The target is a nuclear transport factor 2 family protein from Flavobacterium, and the binder is a nanobody.

Target sequence: MKSSDTKESSIRAVLTNYFNGIYNGDVPLLQSVFYSQAIIGFDLSGETHFKTLNQYLEGVKNRKSPKELGEEFKMKIISLEIINNTAMAKVQVPIFEYDYYDFLSLIVVDGKWVISNKLASKVN

Starting nanobody: QVKLQQSGGGLVQPGGSLRLSCAASESITSGDVMGWYRQAPGNQRELVATIMKAGITEYADSVKGRFTISRDNAKNTVYLQMNNLEPGDTAVYYCNLKKVYEWEPNENYWGQGTQVTVSS

Modelled complex:
């Protein structure tokens, strides 16, 4: 039986698209991995901010991407836990010479895994 | 708090040259944008030139070919070389640093301003 292997493969594909969306500044790809009403929160040096998905994507659109700047791709999954049709991932997103860590919650919506919650912190 | 310390400027005749400099109190990162804006009395502040750590530059059409922006990474300093100055270049020139993060808000920092006057 490969049900859990299939879920893990689907989630890892979503996370890979998430990384490539950020790295390439690919707004359509990045939008495709999120639930449309995803909660997106940020910790910027102790200051908490929340954004809608559209506000987050506008920021991505309006900056040079890590690829455009010639940065090495260093994003990775640190941990992934799956319970039925929910999941939590801890990921590292090193860009712009900062070290970002994200907690991502995922759920199945209309047969597809999507990110329902992103909480990100700039560690360094 | 990033501080931007400007130097240079002054009075010059038409056709002359000036060099502005702006030193940042902290190292800038690859996503950050430094540059120069200018404001003449009664006008809005307008973009002059920007530069990123990787050397990517942008210029306002009105200064292309006459102004050159450059940077010294070791000194966290950007320079604006202004050649063939015209009376229309008279303004207060402001250094700007836009710090860029994975998300918003982006932070903007401004220097104190440097007067450039082009007159005979």
């Amino acid at each position: 039986m490969k049900s859990s292997d299939t879920k893990e493969s689907s989630i890892r594909a979503v996370l890979t698209n998430y990384f490539n969306g950020i790295y390439n500044g690919d707004v359509p790809l990045l939008q495709s991995v999120f639930y449309s009403q995803a909660i997106i929160g940020f910790d910027l040096s102790g200051e908490t901010h929340f954004k809608t998905l559209n506000q987050y994507l506008e920021g991505v659109k309006n900056r040079k991407s890590p690829k455009e700047l010639g940065e090495e791709f260093k994003m990775k999954i640190i941990s992934l836990e799956i319970i039925n049709n929910t999941a939590m991932a801890k990921v590292q997103v090193p860009i712009f010479e900062y070290d970002y860590y994200d907690f991502l919650s995922l759920i199945v919506v209309d047969g597809k895994w999507v990110i329902s919650n992103k909480l990100a912190s700039k560690v360094n | 708090q990033v501080k931007l310390q400007q130097s240079g400027g002054g009075l010059v005749q038409p056709g002359g040259s000036l060099r502005l400099s702006c030193a940042a109190s902290e190292s800038i990162t690859s996503g950050d944008v430094m540059g120069w804006y200018r404001q003449a009395p009664g006008n809005q502040r307008e973009l002059v030139a920007t530069i990123m750590k990787a050397g990517i530059t942008e210029y306002a059409d009105s200064v292309k070919g006459r102004f050159t922006i450059s940077r010294d990474n070791a000194k966290n300093t950007v320079y604006l070389q202004m050649n063939n100055l015209e009376p229309g270049d008279t303004a207060v020139y402001y250094c700007n640093l836009k710090k860029v993060y994975e998300w918003e808000p982006n932070e903007n920092y401004w220097g104190q301003g440097t007067q450039v006057t082009v007159s005979s």

Numbering runs sequentially along each chain, without an antibody scheme. The site combines aromatic target residues (Phe42, Tyr56, Phe96, Tyr98, Tyr100) with basic ones (Lys51, Arg63, Lys118, Lys122), and faces mainly the nanobody's CDR3. CDR1 and CDR2 meet target Lys64, Leu69, Glu71 and Glu97. All structures and effects on binding described here are computed, not measured.

## Step 1: Positions 30 and 100

The first variant is p.Ser30Tyr + p.Val100Thr. In CDR1, Ser30 hydrogen-bonds to target Glu71 and Glu97, while Val100 in CDR3 rests against target Arg63 and Phe96. The result is a large predicted loss, with no reliable binding pose. Added bulk at 30 or a hydroxyl in a hydrophobic contact could be responsible.

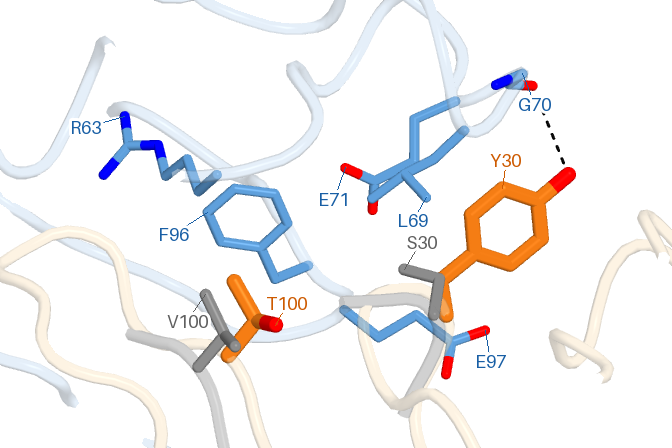
Substitutions p.Ser30Tyr + p.Val100Thr near target Arg63, Glu71, Phe96 and Glu97, with old side chains gray, new ones orange and target residues blue. Only one of the repeated predictions is pictured each time, with dashes for its possible hydrogen bonds; the discussion ignores those that don't recur across predictions.

## Step 2: All three loops

Next comes p.Gly31Glu + p.Lys53Val + p.Glu102Arg. Binder Gly31 grazes target Leu69 and Phe96, while Lys53 and Glu102 form salt bridges with target Glu97 and Lys118, respectively. This scores far below the start and cannot be placed confidently. Removing both charge pairs and bringing arginine into a basic patch is a plausible cause.

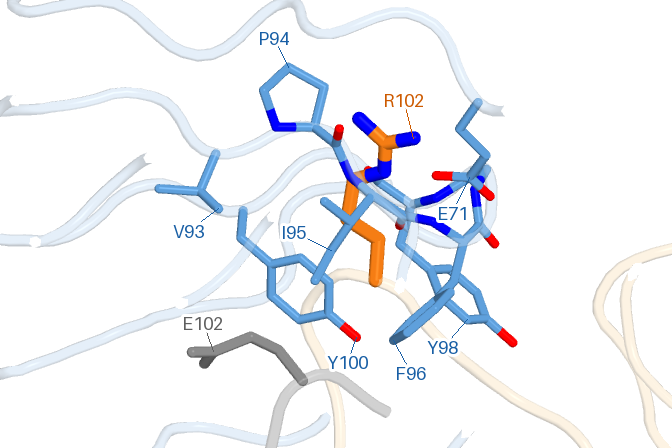
Substitution p.Glu102Arg, overlaid on the earlier pose, with target Ile95, Phe96, Glu97 and Tyr100.

## Step 3: A methionine and two aromatics

In p.Met52Thr + p.Tyr101Phe + p.Trp103Tyr, the outgoing methionine lies against target Lys64 and Leu69, the tyrosine against Leu44, Tyr98 and Lys122, and the tryptophan against Phe42 and Leu44. The combination gives a predicted gain and becomes the running best.

Binder Thr52 keeps the methionine's partners. Phe101 retains target Tyr98, and its backbone bonds to target Arg63. The new Tyr103 settles among target Phe42, Tyr56, Tyr100 and Ala120, hydrogen-bonding to the main chain of Ser121 and Lys122 and, through its own backbone, to Lys51. This richer polar network may explain the gain, though no substitution is tested alone.

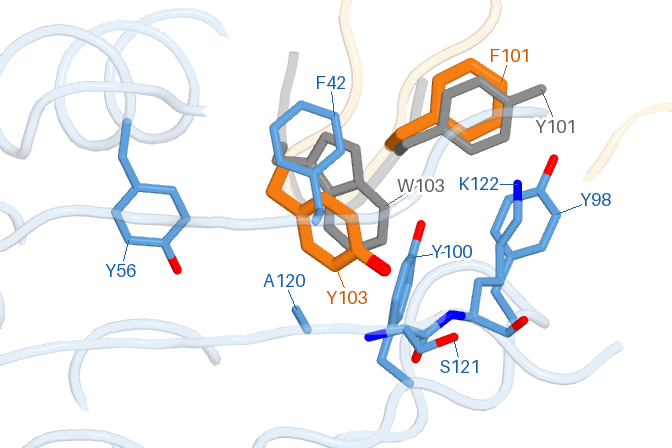
Substitutions p.Trp103Tyr + p.Tyr101Phe with target Phe42, Tyr56, Tyr98, Ser121 and Lys122.

## Step 4: Shorter side chains in CDR3

This step tries p.Lys98Ser + p.Glu104Asp. Binder Lys98 only brushes target Asn62, whereas Glu104 contacts target Phe42, hydrogen-bonds to Tyr100 and pairs with Lys122. The change is computed to be strongly unfavorable. Ser98 has no stable partner and Asp104 merely grazes target Leu44, suggesting that aspartate has the charge for this position but lacks the reach.

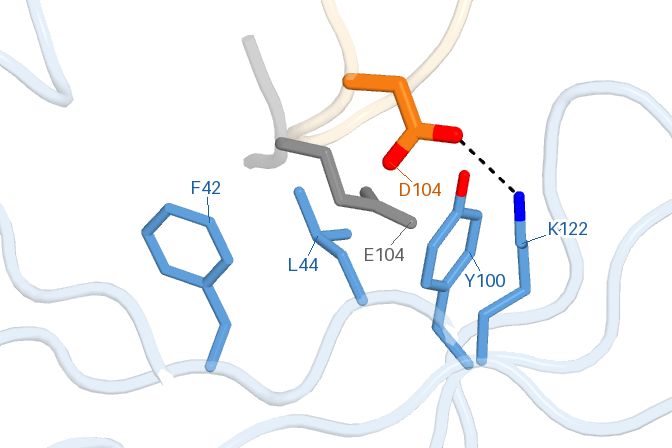
Substitution p.Glu104Asp with target Phe42, Leu44, Tyr100 and Lys122.

## Step 5: Positions 56 and 102

The substitutions are p.Ile56Ser + p.Glu102Val. Ile56 in CDR2 leans on target Leu69, and binder Glu102 bonds to target Tyr56 and Lys118. A large predicted loss follows, without a dependable pose. Valine cannot make the carboxylate's polar contacts, and serine probably gives up some packing.

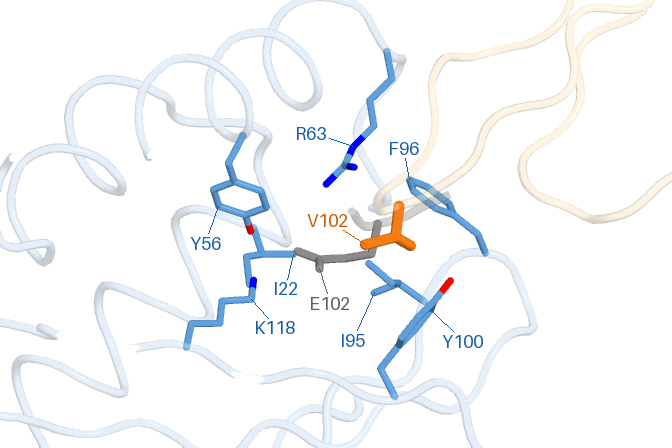
Substitution p.Glu102Val among target Tyr56, Arg63, Tyr100 and Lys118.

## Step 6: Two aliphatic replacements

With p.Thr52Leu + p.Phe101Ile, the binder exchanges the threonine beside target Lys64 and Leu69 and the ring against target Tyr98. The variant scores far below the running best, and its placement is uncertain. The long Met52 was accommodated earlier, so losing the flat ring seems the likelier cause.

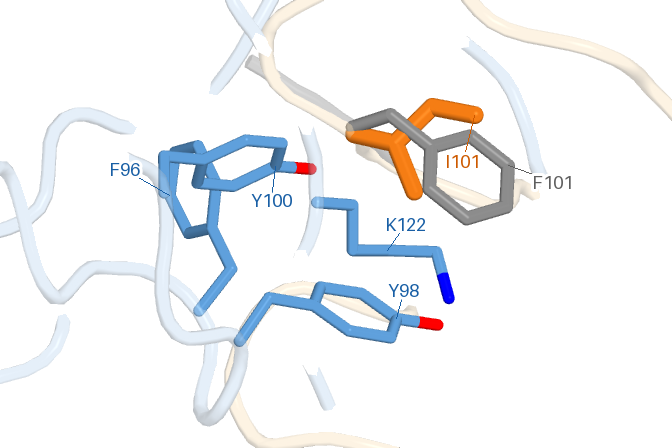
Substitution p.Phe101Ile beside target Phe96, Tyr98, Tyr100 and Lys122.

## Step 7: Positions 29, 31 and 103

Here the variant is p.Thr29Ser + p.Gly31Val + p.Tyr103Glu. Binder Thr29 bonds to the backbone of target Phe96, Gly31 sits nearby, and Tyr103 lies among target Phe42, Tyr56 and Tyr100. The set is computed to be highly unfavorable, and no convincing complex emerges. Valine may crowd CDR1, or a second carboxylate beside binder Glu102 may be costly to bury.

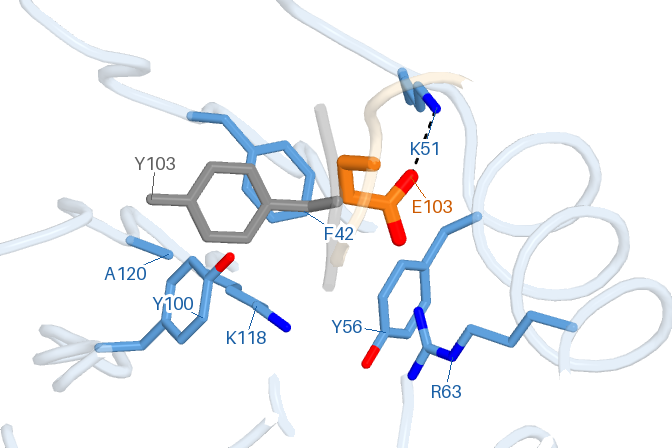
Substitution p.Tyr103Glu with target Phe42, Tyr56, Tyr100 and Lys118.

## Step 8: Positions 29, 101 and 103

In p.Thr29Leu + p.Phe101Ile + p.Tyr103Gln, the first two outgoing residues touch target Tyr98, and the third bonds to target Lys51, Ser121 and Lys122. The predicted loss is large. Binder Leu29 lacks the bond to target Phe96, Ile101 makes only glancing contacts, and Gln103 touches target Phe42 and bonds to Lys118. Binder Glu102 loses both backbone hydrogen bonds, suggesting that CDR3 has shifted.

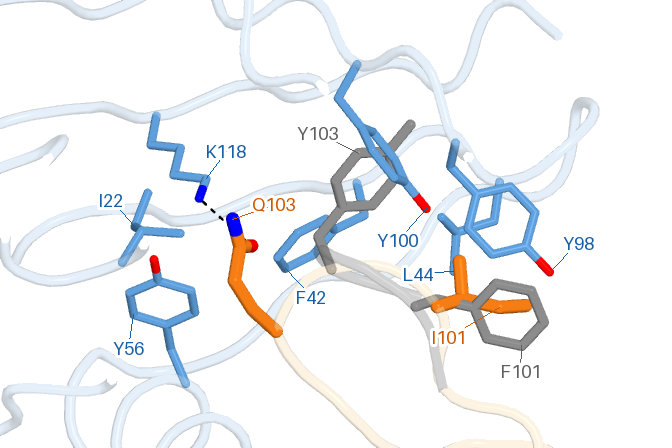
Substitutions p.Tyr103Gln + p.Phe101Ile, with the old binder overlaid on the new pose, near target Phe42, Tyr98 and Lys118.

## Step 9: Three CDR3 neighbors

The variant p.Glu102Leu + p.Tyr103Trp + p.Glu104Tyr replaces the glutamates paired with target Lys118 and Lys122, plus the tyrosine between them. It scores far below the running best, with no trustworthy pose. Trp103 was present at the start, so suspicion falls mainly on the missing negative charges.

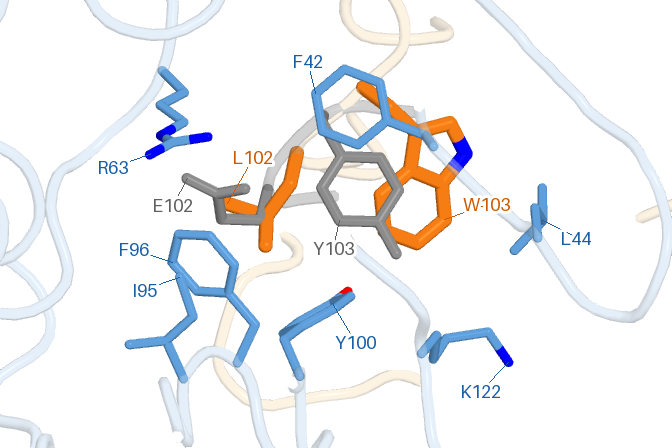
Substitutions p.Tyr103Trp + p.Glu102Leu with target Phe42, Arg63, Tyr100 and Lys122.

## Step 10: Positions 29 and 102

Next, p.Thr29Ile + p.Glu102His alters the residues that hydrogen-bond to target Phe96 and Tyr56, respectively. This brings a large predicted loss and leaves the pose unresolved. Isoleucine has no hydroxyl, and histidine is probably a poor stand-in for an anion beside target Lys118.

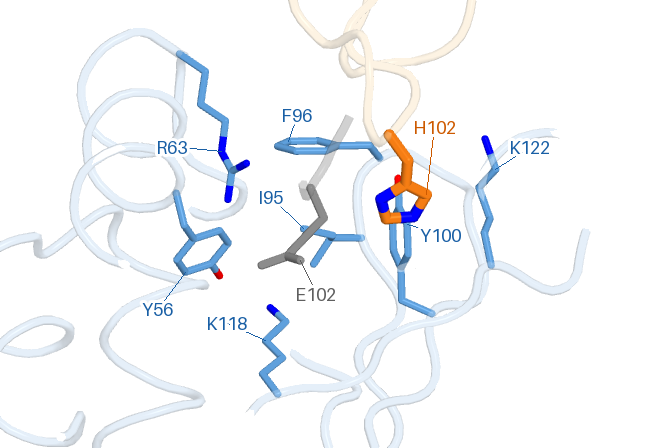
Substitution p.Glu102His, overlaid on the earlier pose, with target Tyr56, Arg63 and Lys118.

## Step 11: Two rings in CDR3

The pair p.Phe101Leu + p.Pro105Ile replaces rings that rest on target Tyr98 and Phe42. It is computed to be very unfavorable. Binder Leu101 still reaches target Tyr98, but Ile105 makes no lasting contact, and Tyr103 loses its bonds to target Lys51 and Ser121. Proline may help hold the loop in shape.

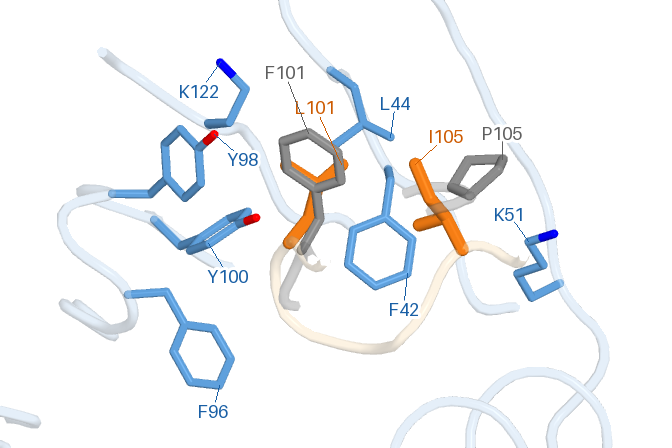
Substitutions p.Phe101Leu + p.Pro105Ile with target Phe42, Leu44, Lys51 and Tyr98.

## Step 12: Positions 30 and 103

This step makes p.Ser30Arg + p.Tyr103Asn. Binder Ser30 bonds to target Glu71, and Tyr103 sits among target Phe42, Tyr56 and Tyr100. The variant scores above the running best, and both substitutions are carried forward.

Arg30 bonds to the backbone of target Leu69 and lies along Glu71 and Glu97, where a positive charge should be welcome. Binder Asn103 gives up much of the tyrosine's packing but keeps target Phe42 and the backbone bond to Lys51, and adds a bond to Lys118. Gln103 also reached that lysine in a losing variant, so this bond alone does not ensure a gain.

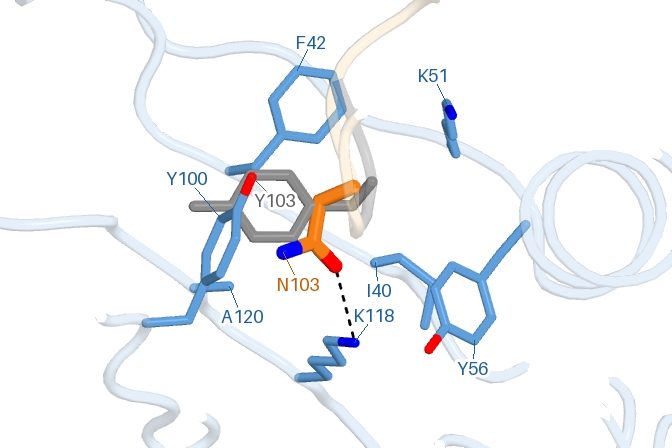
Substitution p.Tyr103Asn with target Phe42, Lys51, Tyr56 and Lys118.

## Step 13: Adjacent CDR1 residues

With p.Arg30Ser + p.Gly31Pro, the arginine beside target Glu71 and Glu97 reverts, and the glycine near target Leu69 and Phe96 becomes proline. The predicted loss is large, with no well-defined pose. Ser30 was compatible with earlier complexes, which points to proline's restricted backbone as the likely problem.

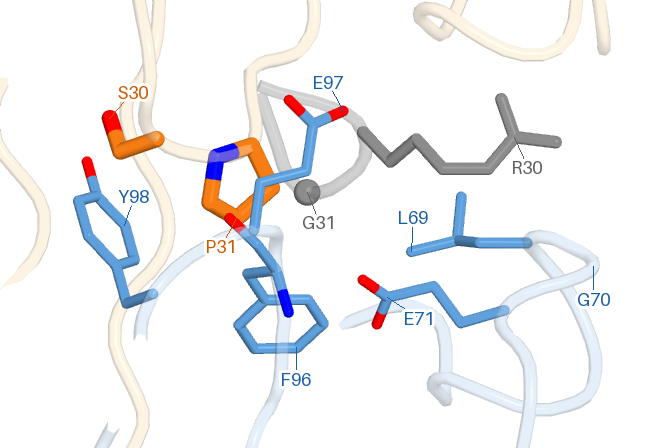
Substitutions p.Arg30Ser + p.Gly31Pro, overlaid on the earlier pose, near target Leu69, Glu71, Phe96 and Glu97.

## Step 14: Charge and bulk in CDR2

Now comes p.Thr52Glu + p.Ala54Leu. Binder Thr52 contacts target Lys64 and Leu69, and Ala54 just reaches the latter. The variant scores far below the running best. Glu52 gains a salt bridge to target Lys64, but Leu54 adds little, and binder Ile56 and Val100 lose their packing against target Lys64 and Arg63. The new charge pair apparently does not repay that disruption.

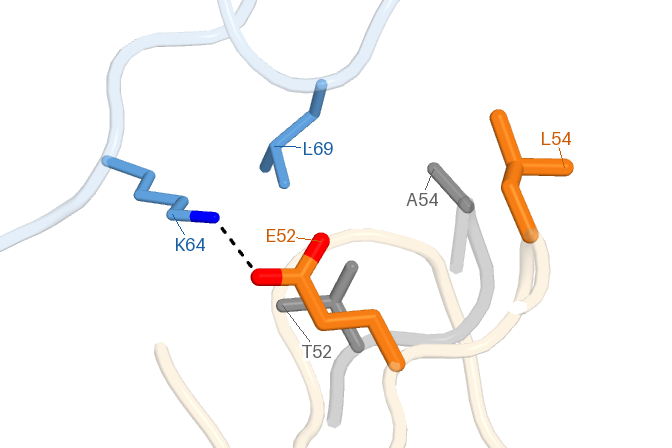
Substitutions p.Thr52Glu + p.Ala54Leu beside target Lys64 and Leu69.

## Step 15: Positions 28 and 105

In p.Ile28Arg + p.Pro105Glu, the outgoing isoleucine skims target Glu97 and the proline rests on target Phe42. The result is a predicted loss, milder than the earlier ones. Binder Glu105 pairs with target Lys51, but Arg28 finds no steady partner and neighboring Thr29 loses its contacts with target Phe96, Glu97 and Tyr98. A displaced CDR1 may outweigh the added salt bridge.

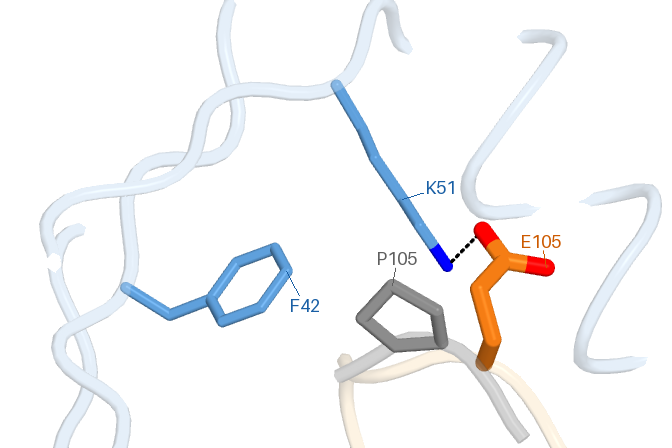
Substitution p.Pro105Glu with target Phe42 and Lys51.

## Step 16: Positions 28, 30 and 101

The substitutions are p.Ile28Thr + p.Arg30Phe + p.Phe101Leu. Binder Ile28 lies near target Glu97, Arg30 bonds to target Leu69, and Phe101 contacts target Arg63, Tyr98 and Lys122. This is computed to be strongly unfavorable. Thr28 remains peripheral, Phe30 meets the target's acidic loops without hydrogen bonds, and Leu101 hardly engages the target. The changes at 30 and 101 could both contribute.

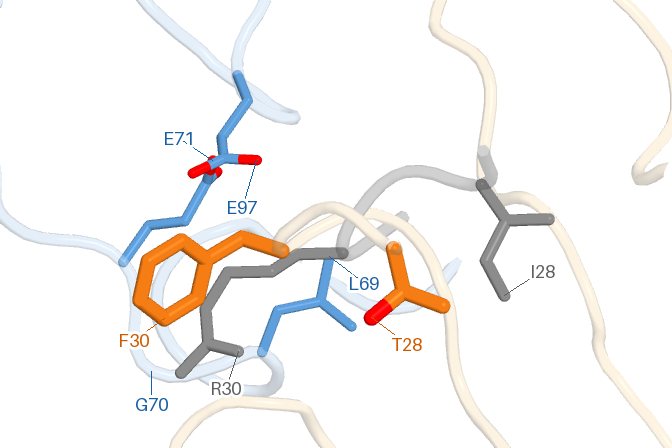
Substitutions p.Arg30Phe + p.Ile28Thr with target Leu69, Gly70, Glu71 and Glu97.

## What the predictions favor

The best design comes from step 12 and carries p.Ser30Arg + p.Met52Thr + p.Tyr101Phe + p.Trp103Asn. It scores far above the start, with a confidently predicted interface.

Final nanobody: QVKLQQSGGGLVQPGGSLRLSCAASESITRGDVMGWYRQAPGNQRELVATITKAGITEYADSVKGRFTISRDNAKNTVYLQMNNLEPGDTAVYYCNLKKVFENEPNENYWGQGTQVTVSS

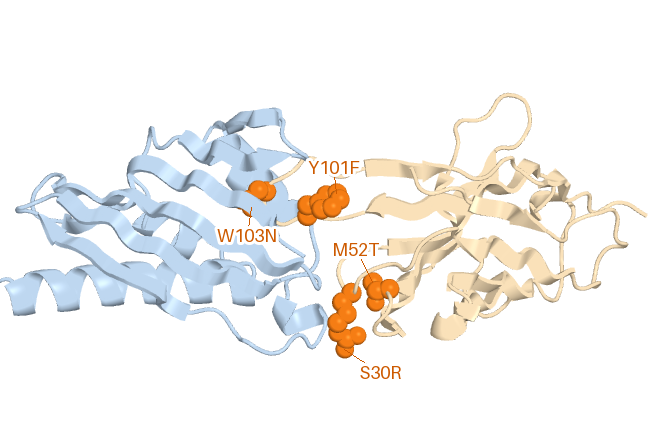
The final complex, with the target pale blue, the binder pale orange and side chains that differ from the start as orange spheres.

Because substitutions always came in groups, preferences at single positions are inferences. The predictions chiefly favor an acidic CDR3, with Glu102 meeting target Tyr56, Arg63 and Lys118, and Glu104 reaching target Tyr100 and Lys122. Around these they favor a hydrophobic Val100, an aromatic ring at 101 against target Tyr98, and a neutral, polar Asn103 and rigid Pro105 against target Phe42.

In CDR1, the preferred pattern is Thr29 bonding to the target backbone, Arg30 beside the target's glutamates, and glycine at 31. In CDR2, it is Thr52 and Ile56 against target Lys64 and Leu69, with Lys53 paired to target Glu97.

The predictions argue against replacing binder Glu102, shortening Glu104, making 101 aliphatic, or replacing Gly31 or Pro105. They also disfavor new peripheral salt bridges that come at the expense of existing packing and backbone hydrogen bonds.